# Mutations in a minibinder against a DUF2147 domain-containing protein

The starting design was a 68-residue minibinder that sat against a DUF2147 domain-containing protein from Acetobacteraceae, using an extended N-terminal loop and two helices. All structures were predicted, and every binding outcome was inferred from them without measurement.

Target sequence: MHALTADNFRRATFALFALAAADVSSASAQQEVANATPTAAPLDPGTLGGLWLSEKHDGVFSIRSCGDTICGALVGMQYDGPEIPRGKHGQSECGLTMLTDFRPGDDASGRWEGHILDPDSDKTYDAQIWSPRPNVMKLRGYVGIPLFGQTQTWTRYSGPIGAACKLPENP

Starting design: SRIVRFYLDPDDDKMTKEDIIKFIVDKYEYLLENADDLSDEQIKELFELIKKYAKKLIEKRRERRRRR

Folding the sequences together gives this model.
Amino acid sequence: MHALTADNFRRATFALFALAAADVSSASAQQEVANATPTAAPLDPGTLGGLWLSEKHDGVFSIRSCGDTICGALVGMQYDGPEIPRGKHGQSECGLTMLTDFRPGDDASGRWEGHILDPDSDKTYDAQIWSPRPNVMKLRGYVGIPLFGQTQTWTRYSGPIGAACKLPENP
Amino acid sequence: SRIVRFYLDPDDDKMTKEDIIKFIVDKYEYLLENADDLSDEQIKELFELIKKYAKKLIEKRRERRRRR
């Protein structure tokens, strides 16, 4: 009576608990906790990263990881004379972050969604960027929906960038 | 600087002829790239924008300084 009732009940409960804990709960709980707590890795810009020459060949942008987003700074400019171009608030345009908060879009188009600043007007546009082929990037600036926007074609830049962000005459 | 300049308003009187042409080309390229995803209403809106900019281009050609 004593050994049959108590021993069988404890062994049956222990065996069920040990199997469930060993096979599923312990590994799954630690895996779920590990997956729930990991900080997201920095966002990789992929083929969009690096130096890009603007459509009119008057600016070079450096696109890079900015934590969980992609950003881009103006690092090369065409300008005359010694004075670095300035934005509306007198800020230097050399090294100015102008592309912000880019993330992959919700669809499979390969488009990234973010913003682009016009420092002359202090206006920020919604923007899409994507690379339809090697060494080419498309940038569509818009207000409201992309249909009402305008697309520019930027090309990979591998040339020099002078002091004070000065580009050569034919970049 | 004007490195980031978008001509998104057809009533912008600072647009050159080249700027107007670029906007028209942009709308044709948008249609070409997105045809399968565009609604009939959106296609109509694209053609209405093209018509509006084409009218602006014609007006700029008539205003050329031949009449000094």

The binder's loop lay across the target's strands, resting Ile3, Val4, Phe6 and Leu8 on a largely nonpolar surface. Helix 1 passed the target's Arg140, and helix 2 met a target loop bearing Leu147 and Phe148. Each round compared one binder mutation with the baseline, the best design so far.

## Round 1: tyrosine in place of Val4

In the computational screen, tyrosine in place of Val4 was predicted to weaken binding. This loop valine rested on the target's Met98, Ile116 and Asp118. Tyrosine kept those partners and added packing and hydrogen bonds, but the binder's Ser1, Ile3 and Phe6 each lost a contact, suggesting that the larger ring displaced its neighbours. Valine was retained.

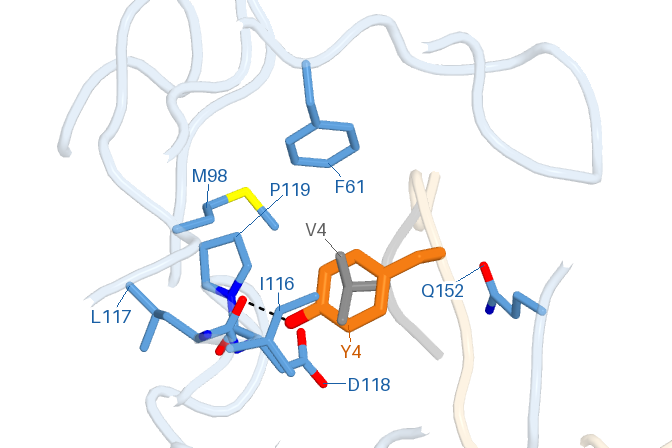
Tyrosine (orange) in place of Val4 (gray), with target residues in blue, including Met98, Ile116 and Asp118. Dashes in these pictures mark polar contacts in a single prediction; some don't hold up in repeat predictions, and the text doesn't count them.

## Round 2: leucine in place of Tyr30

The computed verdict on leucine in place of Tyr30 was strongly detrimental. From helix 1, tyrosine had lain against the target's Arg140, Pro146 and Leu147, whereas the variant could not be placed reliably. A flat ring may cover arginine and proline in a way that a shorter, branched chain cannot. Tyrosine stayed.

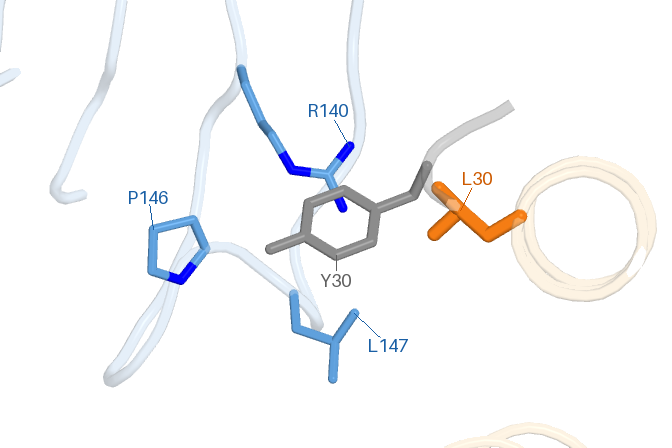
Leucine in place of Tyr30, with target Arg140, Pro146 and Leu147.

## Round 3: serine in place of Asp26

Against the baseline, serine in place of Asp26 was predicted to give a far poorer binder. This helix 1 aspartate formed a salt bridge with the target's Arg140, touched Gln150 and hydrogen-bonded to the Thr151 backbone. The variant had no dependable binding position, plausibly because short, neutral serine could not replace the charge pair. It was discarded.

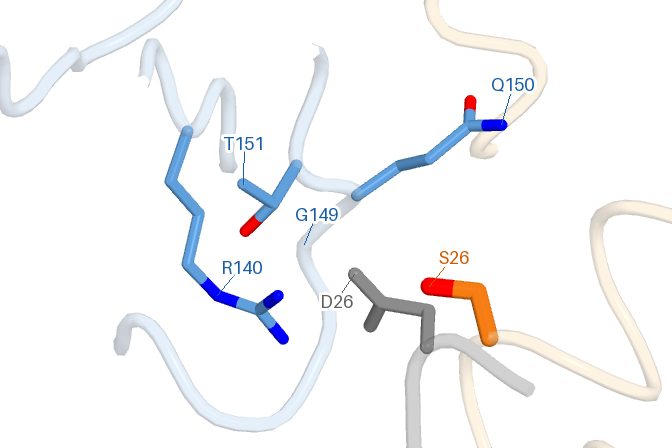
Serine in place of Asp26, with target Arg140, Gln150 and Thr151.

## Round 4: lysine in place of Leu8

According to the model, lysine in place of Leu8 likely diminished binding. The loop leucine nestled among the target's Tyr125, Tyr142, Gly149 and Gln150. Lysine found no lasting partner, and the binder's Arg5 lost its backbone hydrogen bond to target Gln152. The aromatic patch appeared to prefer an uncharged occupant, and leucine was kept.

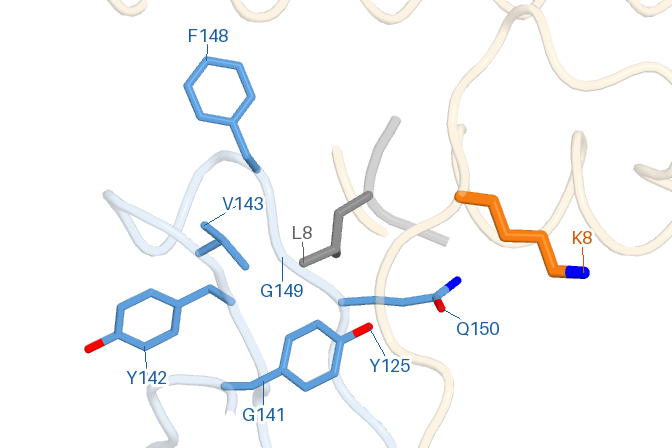
Lysine in place of Leu8, with target Tyr125, Tyr142 and Gln150.

## Round 5: glutamate in place of Gln42

The screen predicted that glutamate in place of Gln42 would greatly weaken binding. Glutamine, on helix 2, leaned on the target's Leu147, and the variant yielded no trustworthy complex. Because the two side chains are similar in shape, a negative charge beside a nonpolar loop was the likely difficulty. The baseline stood.

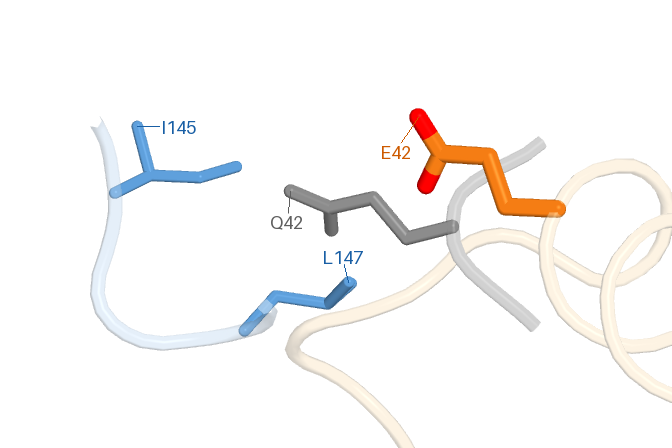
Glutamate in place of Gln42, laid onto the earlier design's pose, with target Ile145 and Leu147.

## Round 6: isoleucine in place of Gln42

Isoleucine in place of Gln42 was computed to be detrimental. It only grazed the target's Leu147, against which glutamine had packed. Nonpolar character alone seemed insufficient, perhaps because this shorter, branched side chain lacked the reach. Glutamine remained.

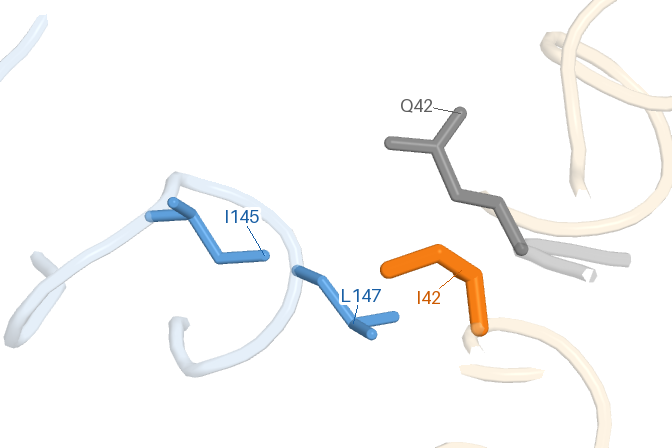
Isoleucine in place of Gln42, with target Ile145 and Leu147.

## Round 7: threonine in place of Tyr7

Relative to the baseline, threonine in place of Tyr7 was predicted to leave binding about the same. The loop tyrosine had hydrogen-bonded through its backbone to the target's Gln150. Threonine scarcely met that residue, and the binder's Asp26 also stopped packing against it, at no evident cost. The ring appeared dispensable, but the mutation was not adopted.

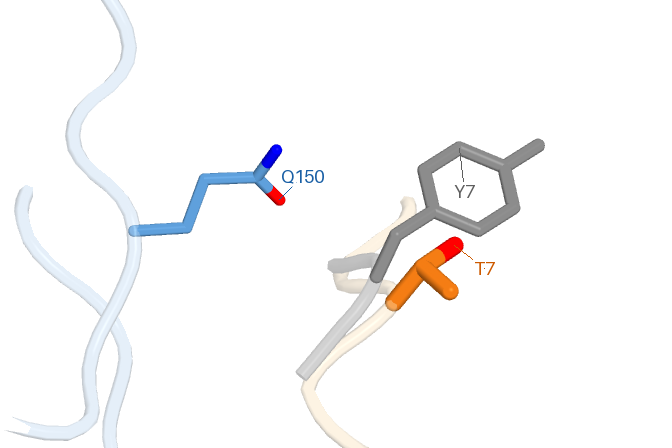
Threonine in place of Tyr7, with target Gln150.

## Round 8: methionine in place of Lys27

The model indicated that methionine in place of Lys27 likely reduced binding. This helix 1 lysine sat near the like-charged target Arg140 but hydrogen-bonded to the backbone of target Gly149. Methionine held no steady contact, and the binder's loop both gained and lost interactions. The hydrogen bond may have outweighed any repulsion, and lysine was retained.

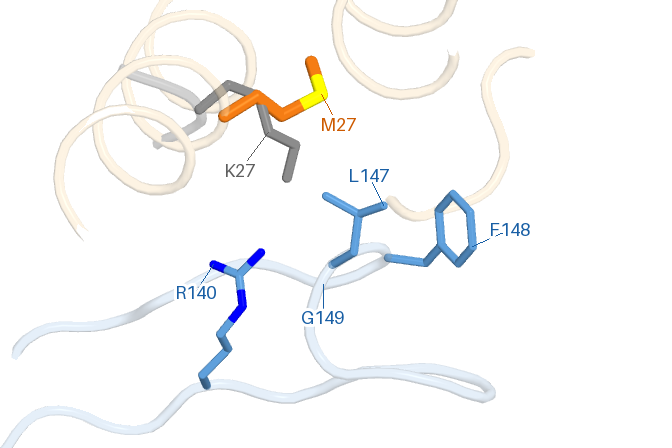
Methionine in place of Lys27, with target Arg140 and Gly149.

## Round 9: glutamate in place of Asp26

In the screen, glutamate in place of Asp26 was predicted to weaken binding severely. Although the charge was conserved, no reliable arrangement emerged. The extra methylene probably kept the carboxylate from meeting the target's Arg140 and Thr151 backbone together, as aspartate had. Aspartate stayed.

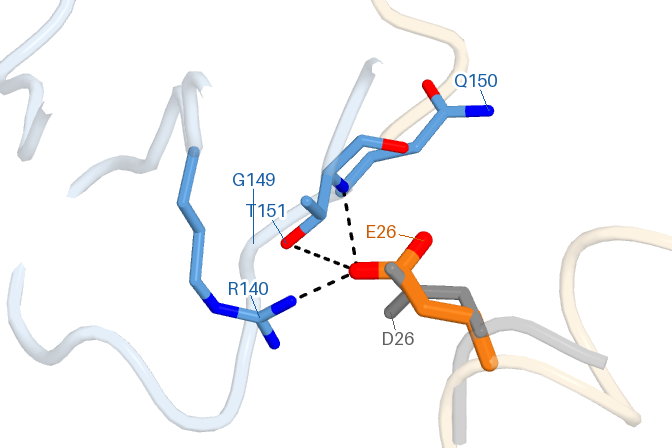
Glutamate in place of Asp26, with target Arg140, Gln150 and Thr151.

## Round 10: methionine in place of Leu49

The computed verdict on methionine in place of Leu49 was beneficial. From helix 2, leucine had reached only the target's Phe148. Methionine touched both Leu147 and Phe148, and the binder's Glu45 also settled against that phenylalanine. A longer, flexible nonpolar chain presumably followed this loop more closely. The variant became the baseline.

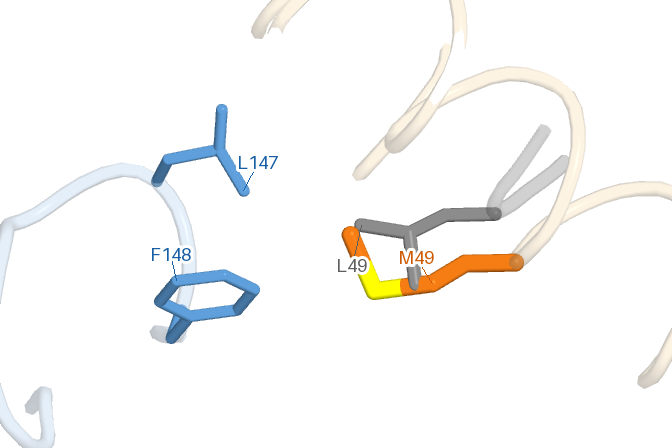
Methionine in place of Leu49, with target Leu147 and Phe148.

## Round 11: valine in place of Phe23

Against the new baseline, valine in place of Phe23 was predicted to give a better binder. Either residue at this helix 1 position merely brushed the target's Gln150, and the binder's Lys27 and Tyr30 lost hydrogen bonds to the backbone of target Leu147. The contacts did not explain the gain. Val23 was carried forward alongside Met49.

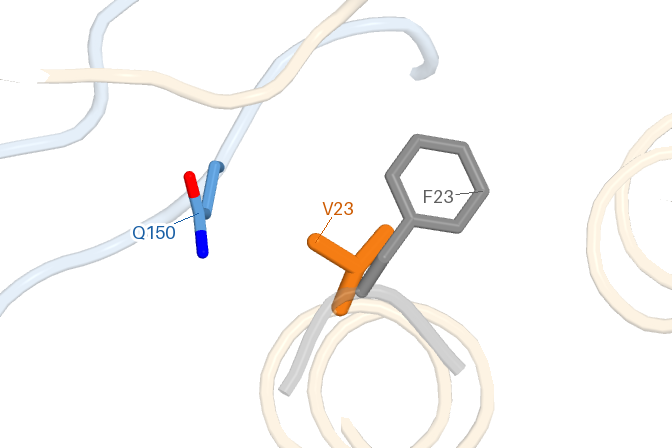
Valine in place of Phe23, with target Gln150.

## Round 12: aspartate in place of Leu8

By the model's account, aspartate in place of Leu8 likely diminished binding. It traded leucine's packing around the target's Tyr125 and Tyr142 for a salt bridge with target Lys123, while the binder's Val4 and Arg5 each lost a contact. Both charges had now fared poorly here, suggesting that nonpolar packing mattered more. Leucine was kept.

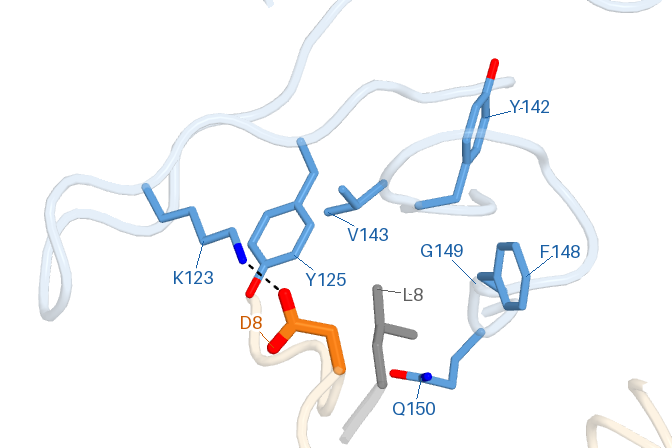
Aspartate in place of Leu8, with target Lys123, Tyr125 and Tyr142.

## Round 13: serine in place of Tyr7

The screen predicted essentially unchanged binding with serine in place of Tyr7. Serine preserved the backbone hydrogen bond to the target's Gln150, and the binder's Lys27 and Tyr30 regained their bonds to target Leu147. As with threonine, the side chain seemed to matter little. The baseline stood.

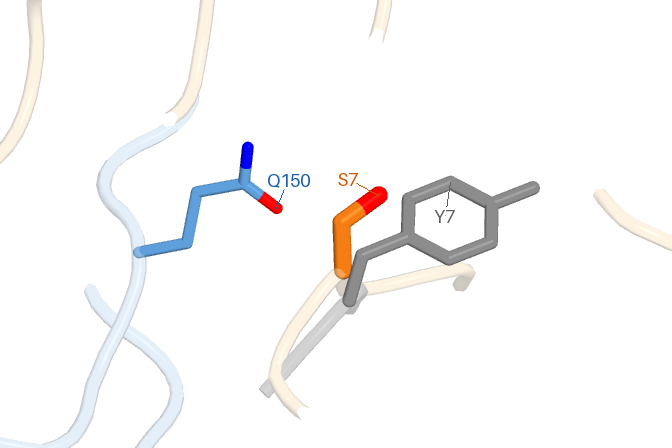
Serine in place of Tyr7, with target Gln150.

## Round 14: tyrosine in place of Phe6

Tyrosine in place of Phe6 was computed to be highly detrimental. The loop phenylalanine filled a site lined by the target's Ile116, Tyr125, Leu139, Gly141, Gln150 and Gln152. Tyrosine lay against target Lys56 instead, while the binder's Tyr7 moved onto part of the vacated surface. The site apparently could not accommodate the added hydroxyl, and the loop slipped out of register. Phenylalanine remained.

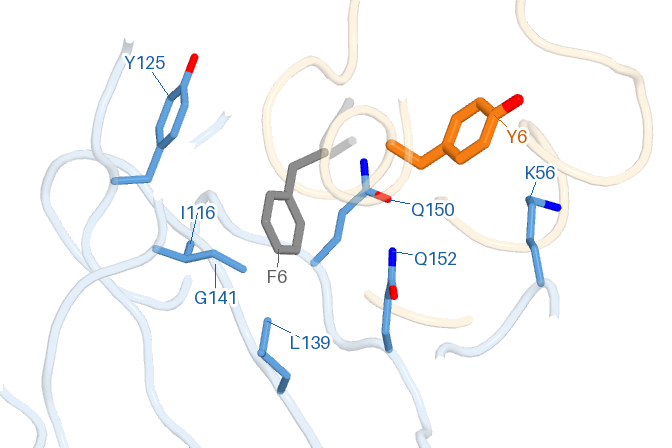
Tyrosine in place of Phe6, with target Lys56, Ile116, Tyr125 and Leu139.

## Round 15: methionine in place of Gln42

Compared with the baseline, methionine in place of Gln42 was predicted to give a roughly equivalent binder. Like glutamine, it rested on the target's Leu147. Taken with glutamate and isoleucine, this suggested a preference for a long, neutral side chain without branching near the backbone. The mutation was not carried forward.

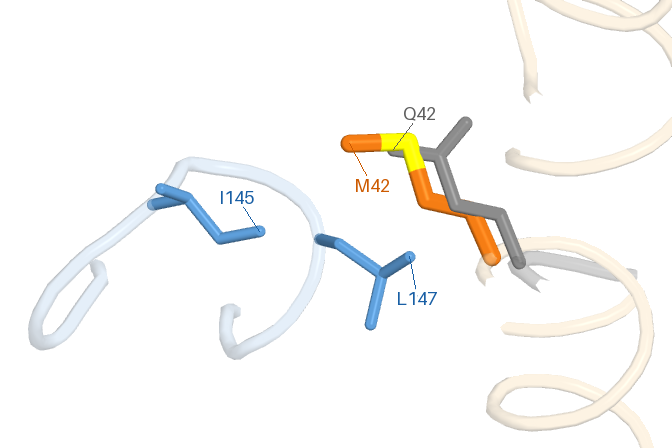
Methionine in place of Gln42, with target Ile145 and Leu147.

## Round 16: threonine in place of Asp26

According to the model, threonine in place of Asp26 likely diminished binding sharply. It hydrogen-bonded to the target's Gln150 but gave up aspartate's links to Arg140 and Thr151, and the binder's Tyr7 lost its backbone hydrogen bond. Together with serine and glutamate, it implied that both charge and length mattered. Aspartate was retained.

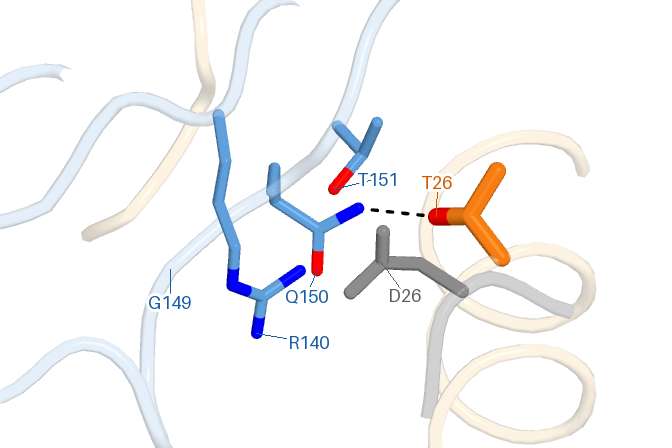
Threonine in place of Asp26, with target Arg140, Gln150 and Thr151.

## The final design and the target's preferences

The best design combined valine in place of Phe23 with methionine in place of Leu49. It had a confidently modelled interface and was predicted to bind far better than the starting design.

Final design: SRIVRFYLDPDDDKMTKEDIIKVIVDKYEYLLENADDLSDEQIKELFEMIKKYAKKLIEKRRERRRRR

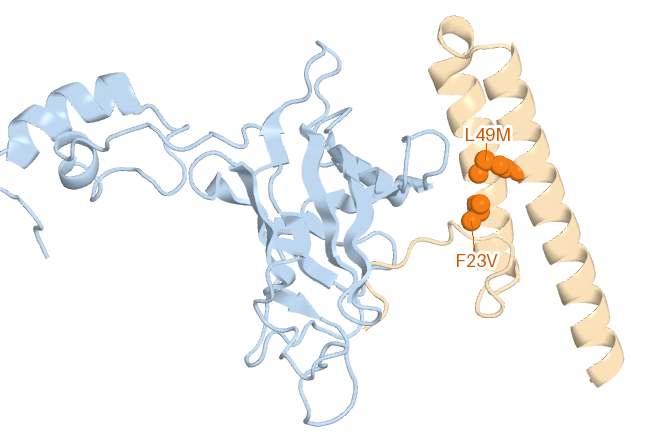
The final complex, with the target pale blue, the binder pale orange, and the binder's Val23 and Met49 side chains as orange spheres.

The predictions favored a binder loop with closely fitting nonpolar side chains: phenylalanine at position 6, valine at 4 and leucine at 8. Ile3 also packed broadly but was never varied. Tyrosine at 4 or 6 and either charge at 8 were disfavored, even when new contacts formed, whereas position 7 tolerated small polar residues.

On helix 1, the predictions called specifically for aspartate at 26, opposite the target's Arg140. They also preferred hydrogen-bonding lysine to methionine at 27, aromatic tyrosine to leucine at 30 and, for unexplained reasons, valine to phenylalanine at 23. On helix 2, they favored long, neutral side chains against the target's Leu147 and Phe148: methionine at 49, and glutamine or methionine at 42, where negative charge and branching near the backbone were best avoided.